# Tuning a nanobody against an amino-acid acetyltransferase

Our target was an amino-acid acetyltransferase from Actinomycetes, possibly a single domain of the enzyme. The site combined a strand, the largely nonpolar helix face beside it, and two acidic residues farther along that helix.

Target sequence: MATGRILRALPSWFGLEEAVRDYVGDASVLPSYLAVSGSATIGVALVRRHFPESAELHLIAVHPDARGSGAGTLLLNAVEEDLRCAGVRLLQVKTIGASYEHEGYAQTRGFYRARGFLPVAEMRGLVWDGPTLLLVKVIAPDP

Starting nanobody: QVQLQESGGGLVQAGGSLRLSCAASGNIVVVINMGWYRQAPGKEREFVAAIKTNGGTNYADSVKGRFTISRDNAKNTVYLQMNSLKPEDTAVYYCASTSGAYWGQGTQVTVSS

Computed backbone of the complex, before any changes:
Amino acid sequence: MATGRILRALPSWFGLEEAVRDYVGDASVLPSYLAVSGSATIGVALVRRHFPESAELHLIAVHPDARGSGAGTLLLNAVEEDLRCAGVRLLQVKTIGASYEHEGYAQTRGFYRARGFLPVAEMRGLVWDGPTLLLVKVIAPDP
Amino acid sequence: QVQLQESGGGLVQAGGSLRLSCAASGNIVVVINMGWYRQAPGKEREFVAAIKTNGGTNYADSVKGRFTISRDNAKNTVYLQMNSLKPEDTAVYYCASTSGAYWGQGTQVTVSS
């Protein structure tokens, strides 16, 4: 419910209804994180576990009305804390690579880079015909 | 950072009911998998119930059928409805994230015979 509402408010990133439905289905089975302000759900993150050592940030999205609120950072922090406690060492994310010009995705890459995600590779034809940038954040073990 | 505050504990006669609440505070709160745990004097802390962000629940065998965990994401609150209470349910009850990253300070439940 909340996942679909948020994604449909972001048609520049989530313009295909089939993809939105896939994410909504994923939200019912994957570890999910909701950012709530008052009574309103304003953000979502979905995490996929691949191996005991590694996980993927499958989706992170913040409702446009909550832009600049810090919700994305709070979602990511919660994901990282859970993964750290679970012994996960690597958190990957796939995003649109820089060779495809789009201001929104440039901001997304900036968000990840500012939070310690490191570029690993840019690949074409992986999840779409264009470039995909693979980023990985190393999760420090408990002190 | 998530701060958790339990409430709703107290003294109740055997066979009675209590409803515990666990409220998360902050301008923006992230909804995560949550659980209730309890610790009786001289015993180790034990699992009671958990609720996932998708609503899935699970319970310790000792409380199945008597306790119900629920959540209201709009209020950022997780509840534990405790029915048919027994003296052996006497403990400090804690809410916590299931990862162990966040813990409340606890609320006392005392069940008299």

All structures and binding outcomes here came from prediction, and none was measured in an assay. Numbering runs sequentially along each chain, without an antibody scheme.

At the start, the nanobody's CDR1 loop paired with the target strand through backbone hydrogen bonds, Val29 to target Val36 and Val31 to target Leu34. CDR2 reached target Ser28 and Ser32, and CDR3 reached target Asp82. In each round, a script mutated the best nanobody so far, the parent.

## Round 1: Thr53His and Ala101Met

With Thr53His in CDR2 and Ala101Met in CDR3, predicted affinity was far lower. Thr53 had hydrogen-bonded to target Ser32, and Ala101 had grazed target Cys85. The variant had no reliable pose. Either larger side chain might have crowded the interface.

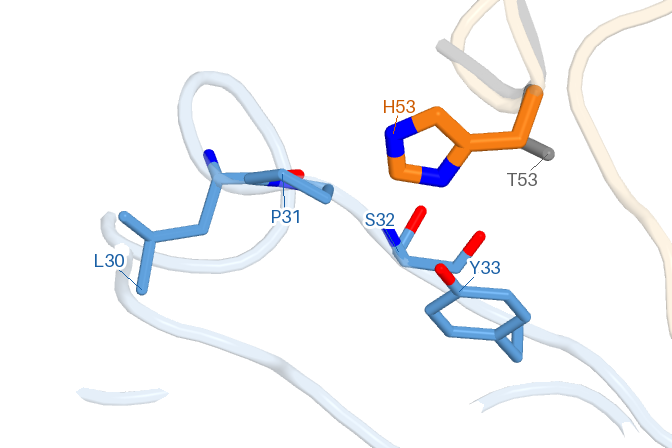
Thr53His near target Leu30, Pro31, Ser32 and Tyr33, with the variant laid onto the parent's pose (old side chain gray, new one orange, target blue). These views use one predicted model apiece and draw its polar contacts as dashes; the description keeps to bonds found in a majority of the models.

## Round 2: Thr53Ile

Thr53Ile alone made a poorer predicted binder, again with an uncertain pose. Isoleucine keeps threonine's branched shape, but it is larger and lacks the hydroxyl that bonded to target Ser32. This round could not separate size from polarity.

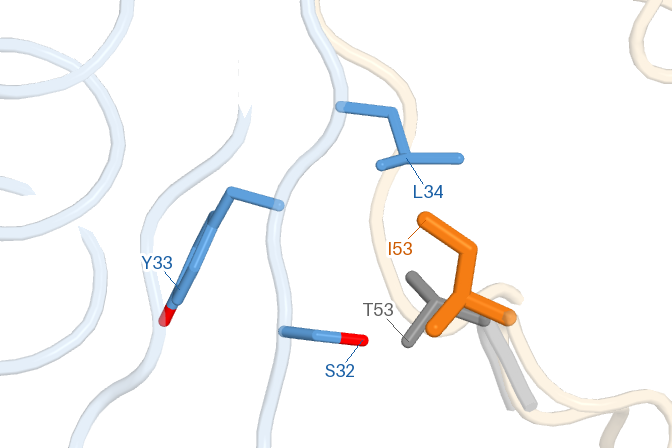
Thr53Ile beside target Ser32, Tyr33 and Leu34.

## Round 3: Val30Ile and Asn33Asp

Val30Ile and Asn33Asp, both in CDR1, were predicted to boost binding, and this variant became the parent. Val30 had nestled against target Tyr33, Leu74, Leu75 and Ala78. Isoleucine kept those contacts and added target Ala35, plausibly filling the pocket better. Binder residue 33 made no lasting contact before or after, while Thr53 gained one with target Leu34.

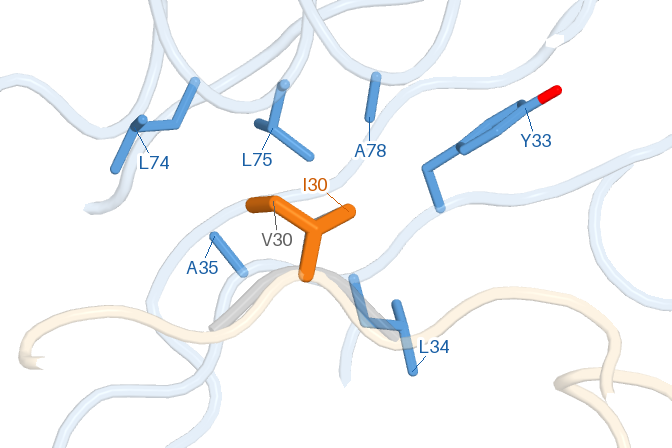
Val30Ile among target Tyr33, Leu34, Ala35, Leu74, Leu75 and Ala78.

## Round 4: Val31Thr and Ser99Asp

The modelled interaction got much weaker with Val31Thr and Ser99Asp, and no dependable pose emerged. Val31 had rested on target Leu34 and Val36, nonpolar partners ill suited to a hydroxyl. Ser99, in CDR3, had hydrogen-bonded to target Asp82, which would tend to repel another aspartate. Either mutation could have been responsible.

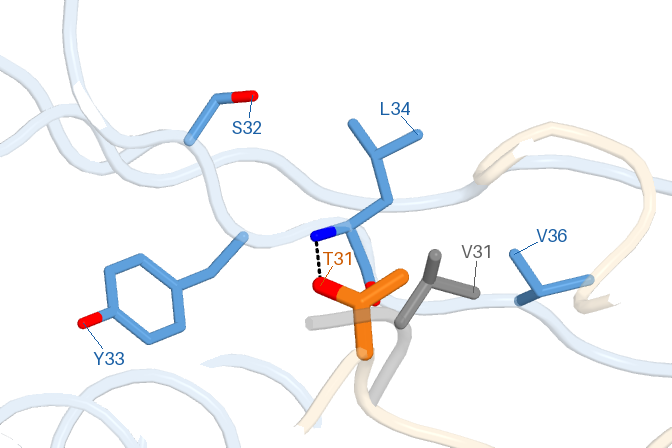
Val31Thr with target Ser32, Tyr33, Leu34 and Val36.

## Round 5: Thr53Asp

Thr53Asp was predicted to diminish binding sharply. Threonine had bonded to the backbone of target Ser32 and leaned on that residue and Leu34. The variant could not be placed with confidence, perhaps because a charge is costly to bury against leucine.

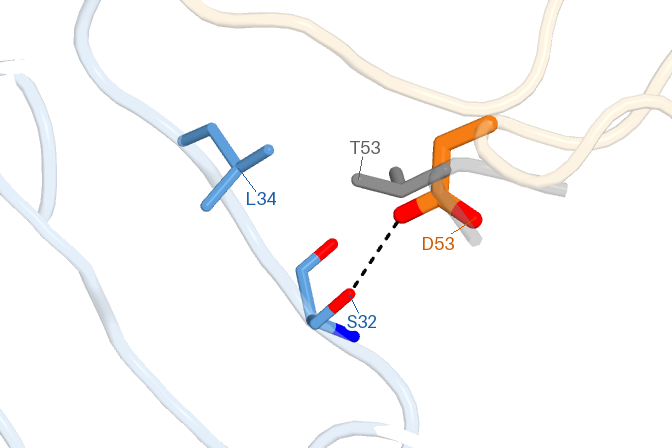
Thr53Asp next to target Ser32 and Leu34.

## Round 6: Ile30Val

Ile30Val gave lower predicted affinity. The contact with target Ala35 disappeared, and Thr53 stopped resting against target Ser32. Because binder Asp33 stayed in place, this round isolated the benefit of isoleucine's extra carbon.

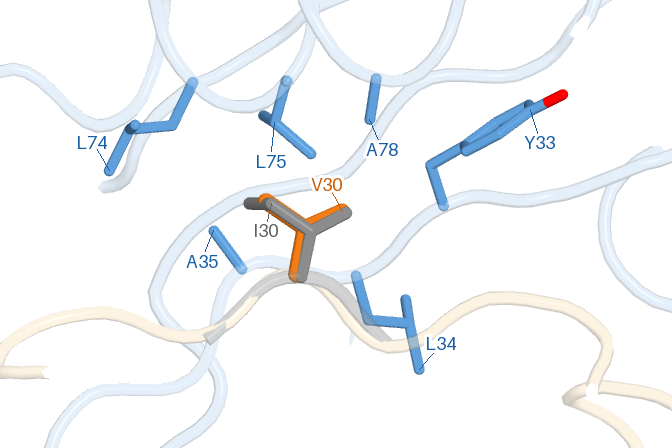
Ile30Val among target Tyr33, Leu34, Ala35, Leu74, Leu75 and Ala78.

## Round 7: Ala101Tyr

Ala101Tyr produced a far poorer predicted binder. Alanine had sat against target Glu81 and Cys85, whereas the tyrosine variant found no convincing pose. There was probably too little room for a ring against the helix.

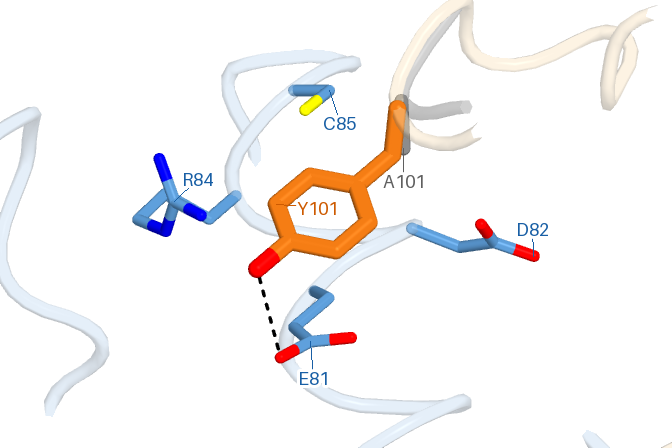
Ala101Tyr by target Glu81, Asp82, Arg84 and Cys85.

## Round 8: Ile30Tyr and Thr53Ser

Under Ile30Tyr and Thr53Ser, the modelled interaction became far weaker. Tyrosine retained target Tyr33 and Ala78 but lost Ala35, Leu74 and Leu75. Serine left target Ser32 and Leu34 and bonded to the backbone of target Val29, while the framework's Ala74 lost target Ser39. The binder seemed to have shifted, though neither mutation could be singled out.

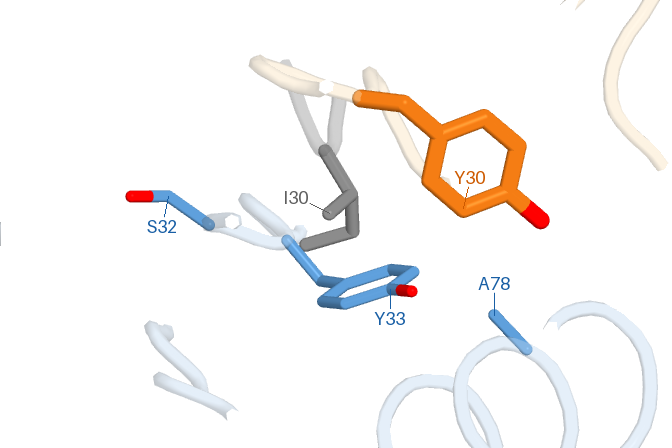
Ile30Tyr with target Ser32, Tyr33 and Ala78, the old binder laid onto the new pose.

## Round 9: Ile30Leu and Ser99Phe

Predicted affinity was much lower with Ile30Leu and Ser99Phe. Leucine held the target helix but lost Tyr33 and Ala35 on the strand. Phenylalanine touched target Asp82 without serine's hydrogen bond. Neighboring CDR3 contacts rearranged, Thr53 lost its hydrogen bond, and framework Ala74 left target Ser39. Both new shapes may have unsettled the fit.

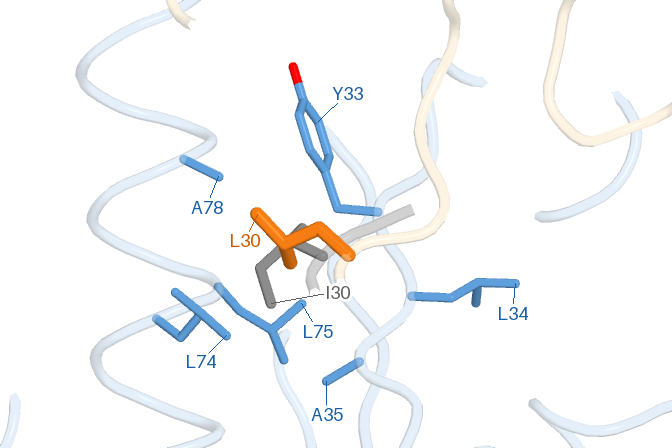
Ile30Leu among target Tyr33, Leu34, Ala35, Leu74, Leu75 and Ala78.

## Round 10: Val31Ile and Tyr102Trp

Val31Ile with Tyr102Trp made a better predicted binder, and both were carried forward. Ile31 preserved valine's backbone bond to target Leu34 and its contacts with Leu34 and Val36. In CDR3, Tyr102 had lain on target Glu81, and tryptophan's broader ring also covered Ala78 and Asp82. That coverage may have helped, but the gain belonged to the pair.

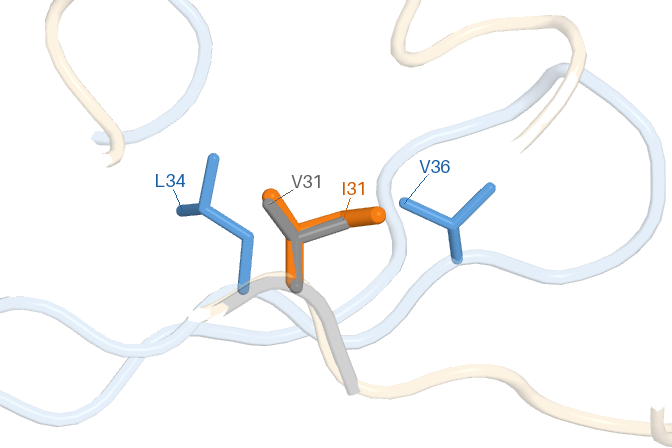
Val31Ile against target Leu34 and Val36.

## Round 11: Ser97Lys and Ser99Gly

Ser97Lys and Ser99Gly, both in CDR3, were predicted to diminish binding greatly, leaving the pose unresolved. Ser97 had only brushed target Asp82. Lysine might in principle pair with that acid, but it is much longer, and glycine removed the hydroxyl through which Ser99 already bonded to it.

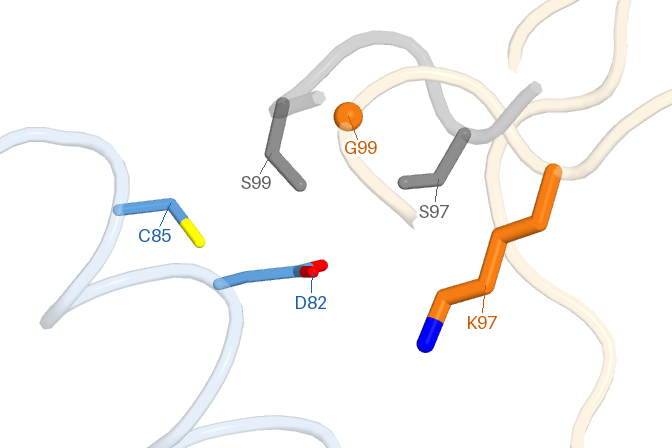
Ser99Gly and Ser97Lys near target Asp82 and Cys85.

## Round 12: Asn27His and Ile28Val

With Asn27His and Ile28Val in CDR1, the modelled interaction got weaker. Histidine, like asparagine, only skimmed target Val36, Ser37 and Gly38, adding a faint touch on Ser69. Valine kept target Ala35, Ile42, Ala71 and Leu74 but lost Ser69. An underfilled pocket was one possible explanation.

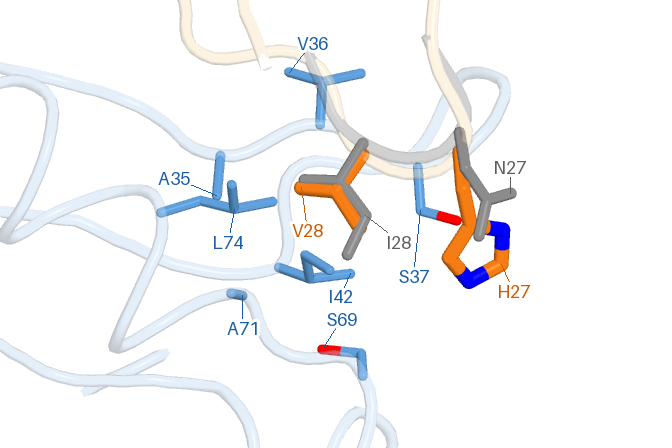
Ile28Val and Asn27His with target Ala35, Val36, Ser37, Ile42, Ser69, Ala71 and Leu74.

## Round 13: Thr53Leu and Ser97His

Thr53Leu plus Ser97His yielded a much poorer predicted binder, with no trustworthy pose. Both added bulk, one where threonine met target Ser32 and Leu34, the other where serine lay at the edge of target Asp82. Crowding at either spot was conceivable.

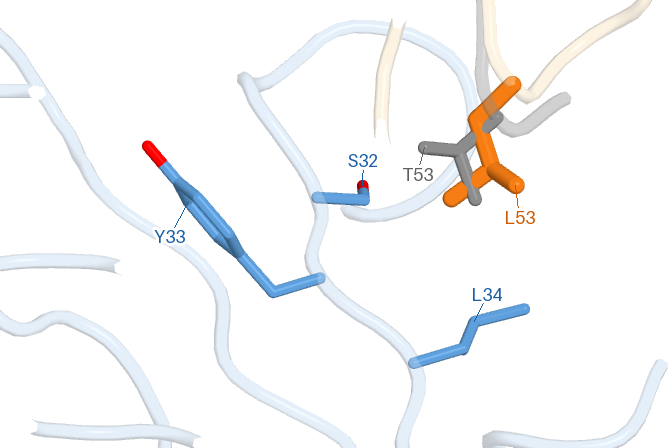
Thr53Leu beside target Ser32, Tyr33 and Leu34.

## Round 14: Thr53Val

Thr53Val gave higher predicted affinity and became the new parent. Valine gave up the hydrogen bond to the backbone of target Ser32 but stayed against Ser32 and Leu34. The bond was therefore dispensable. Valine is nonpolar and about threonine's size, which suggested that isoleucine had been too large in round 2, albeit in an earlier parent.

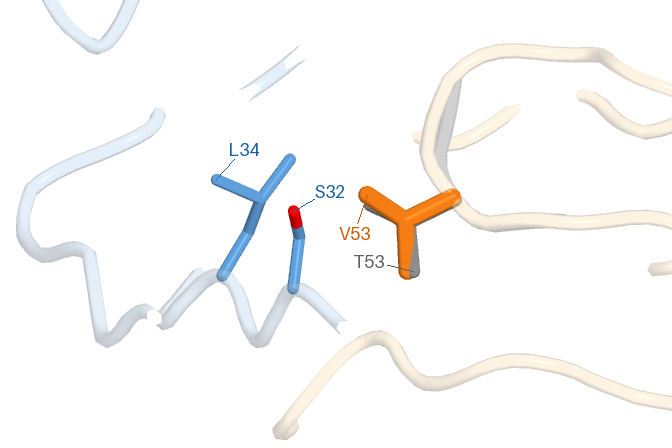
Thr53Val next to target Ser32 and Leu34.

## Round 15: Val53Leu and Ser99Phe

Combining Val53Leu and Ser99Phe left the modelled interaction far weaker and the pose in doubt. Leucine enlarged the side chain facing target Ser32 and Leu34, and phenylalanine could not hydrogen-bond to target Asp82. Each had appeared in an earlier losing pair, but neither was tried alone.

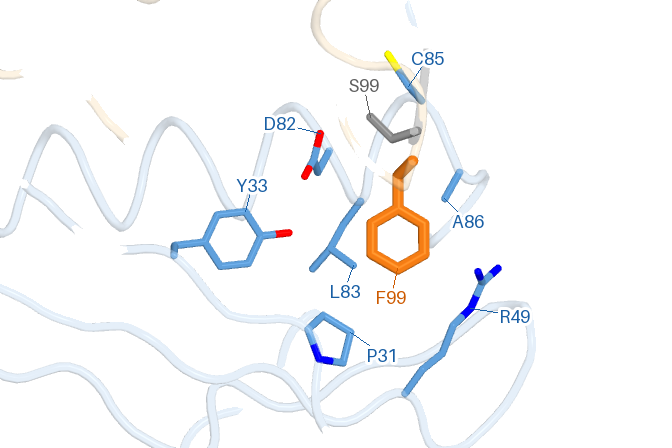
Ser99Phe with target Pro31, Tyr33, Arg49, Asp82, Leu83, Cys85 and Ala86.

## Round 16: Val53Thr and Trp102Tyr

Val53Thr and Trp102Tyr led to far lower predicted affinity. Threonine regained its bond to the backbone of target Ser32. Tryptophan had covered target Ala78 and Glu81, whereas tyrosine merely brushed Glu81. Round 14 had already favored valine, and the lost helix coverage probably added to the cost.

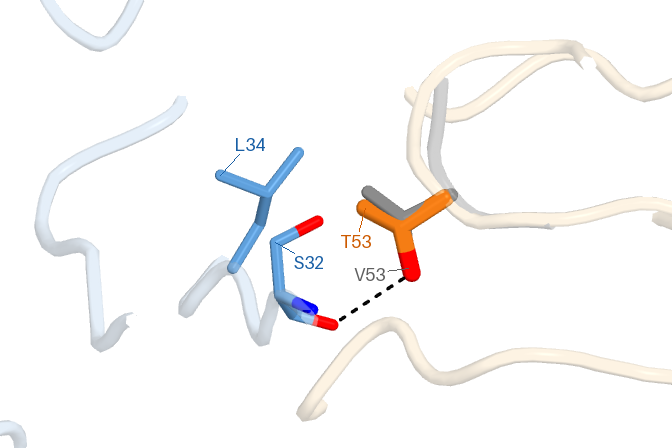
Val53Thr next to target Ser32 and Leu34.

## Round 17: Ala101Leu

Ala101Leu was predicted to diminish binding severely. Leucine still touched target Glu81 and Cys85, but Trp102 lost target Ala78 and Glu81, and Ile30 lost target Tyr33. The larger side chain apparently pushed the binder away from its other contacts.

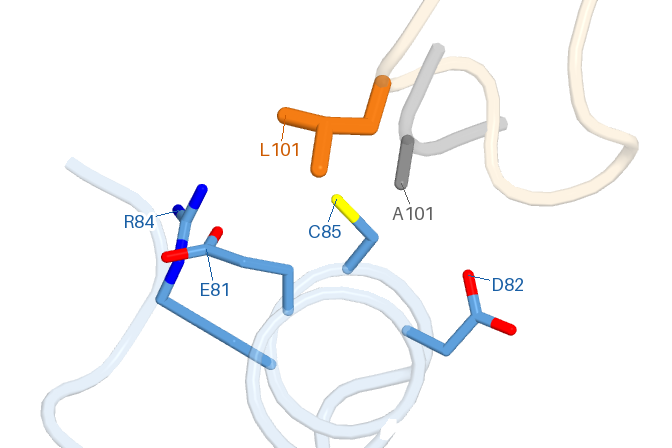
Ala101Leu by target Glu81, Asp82, Arg84 and Cys85.

## The resulting design

The best design overall came from round 14 and carried Val30Ile, Val31Ile, Asn33Asp, Thr53Val and Tyr102Trp. It was a far better predicted binder than the starting nanobody, with a confidently modelled interface.

Final nanobody: QVQLQESGGGLVQAGGSLRLSCAASGNIVIIIDMGWYRQAPGKEREFVAAIKVNGGTNYADSVKGRFTISRDNAKNTVYLQMNSLKPEDTAVYYCASTSGAWWGQGTQVTVSS

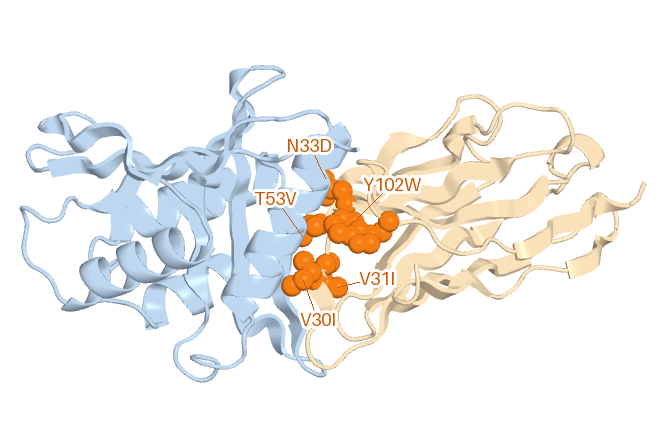
The whole final complex, with the target pale blue, the binder pale orange and the side chains that differ from the start as orange spheres.

## What this target wants

The predictions favored a nonpolar CDR1 paired with the target strand through the backbones of binder Val29 and Ile31. Binder Ile28 and Ile30 filled the space between strand and helix, and Ile32 rested on target Tyr33. The evidence was clearest for isoleucine at position 30, while the separate contributions of Ile31 and Asp33 remained unknown.

In CDR2, the predictions favored compact, nonpolar valine at position 53, against target Ser32 and Leu34, with binder Asn54 bonding to the backbone of target Ser28. In CDR3, they favored serine at 99 to hydrogen-bond with target Asp82, alanine at 101 beside target Glu81 and Cys85, and tryptophan at 102 across the helix.

They argued against extra bulk at binder positions 53 and 101, a negative charge at 53, and a shorter side chain at 30. Replacing Ser97 or Ser99, shortening Ile28, or putting leucine or tyrosine at 30 also looked unfavorable, although those mutations were only ever tried in pairs.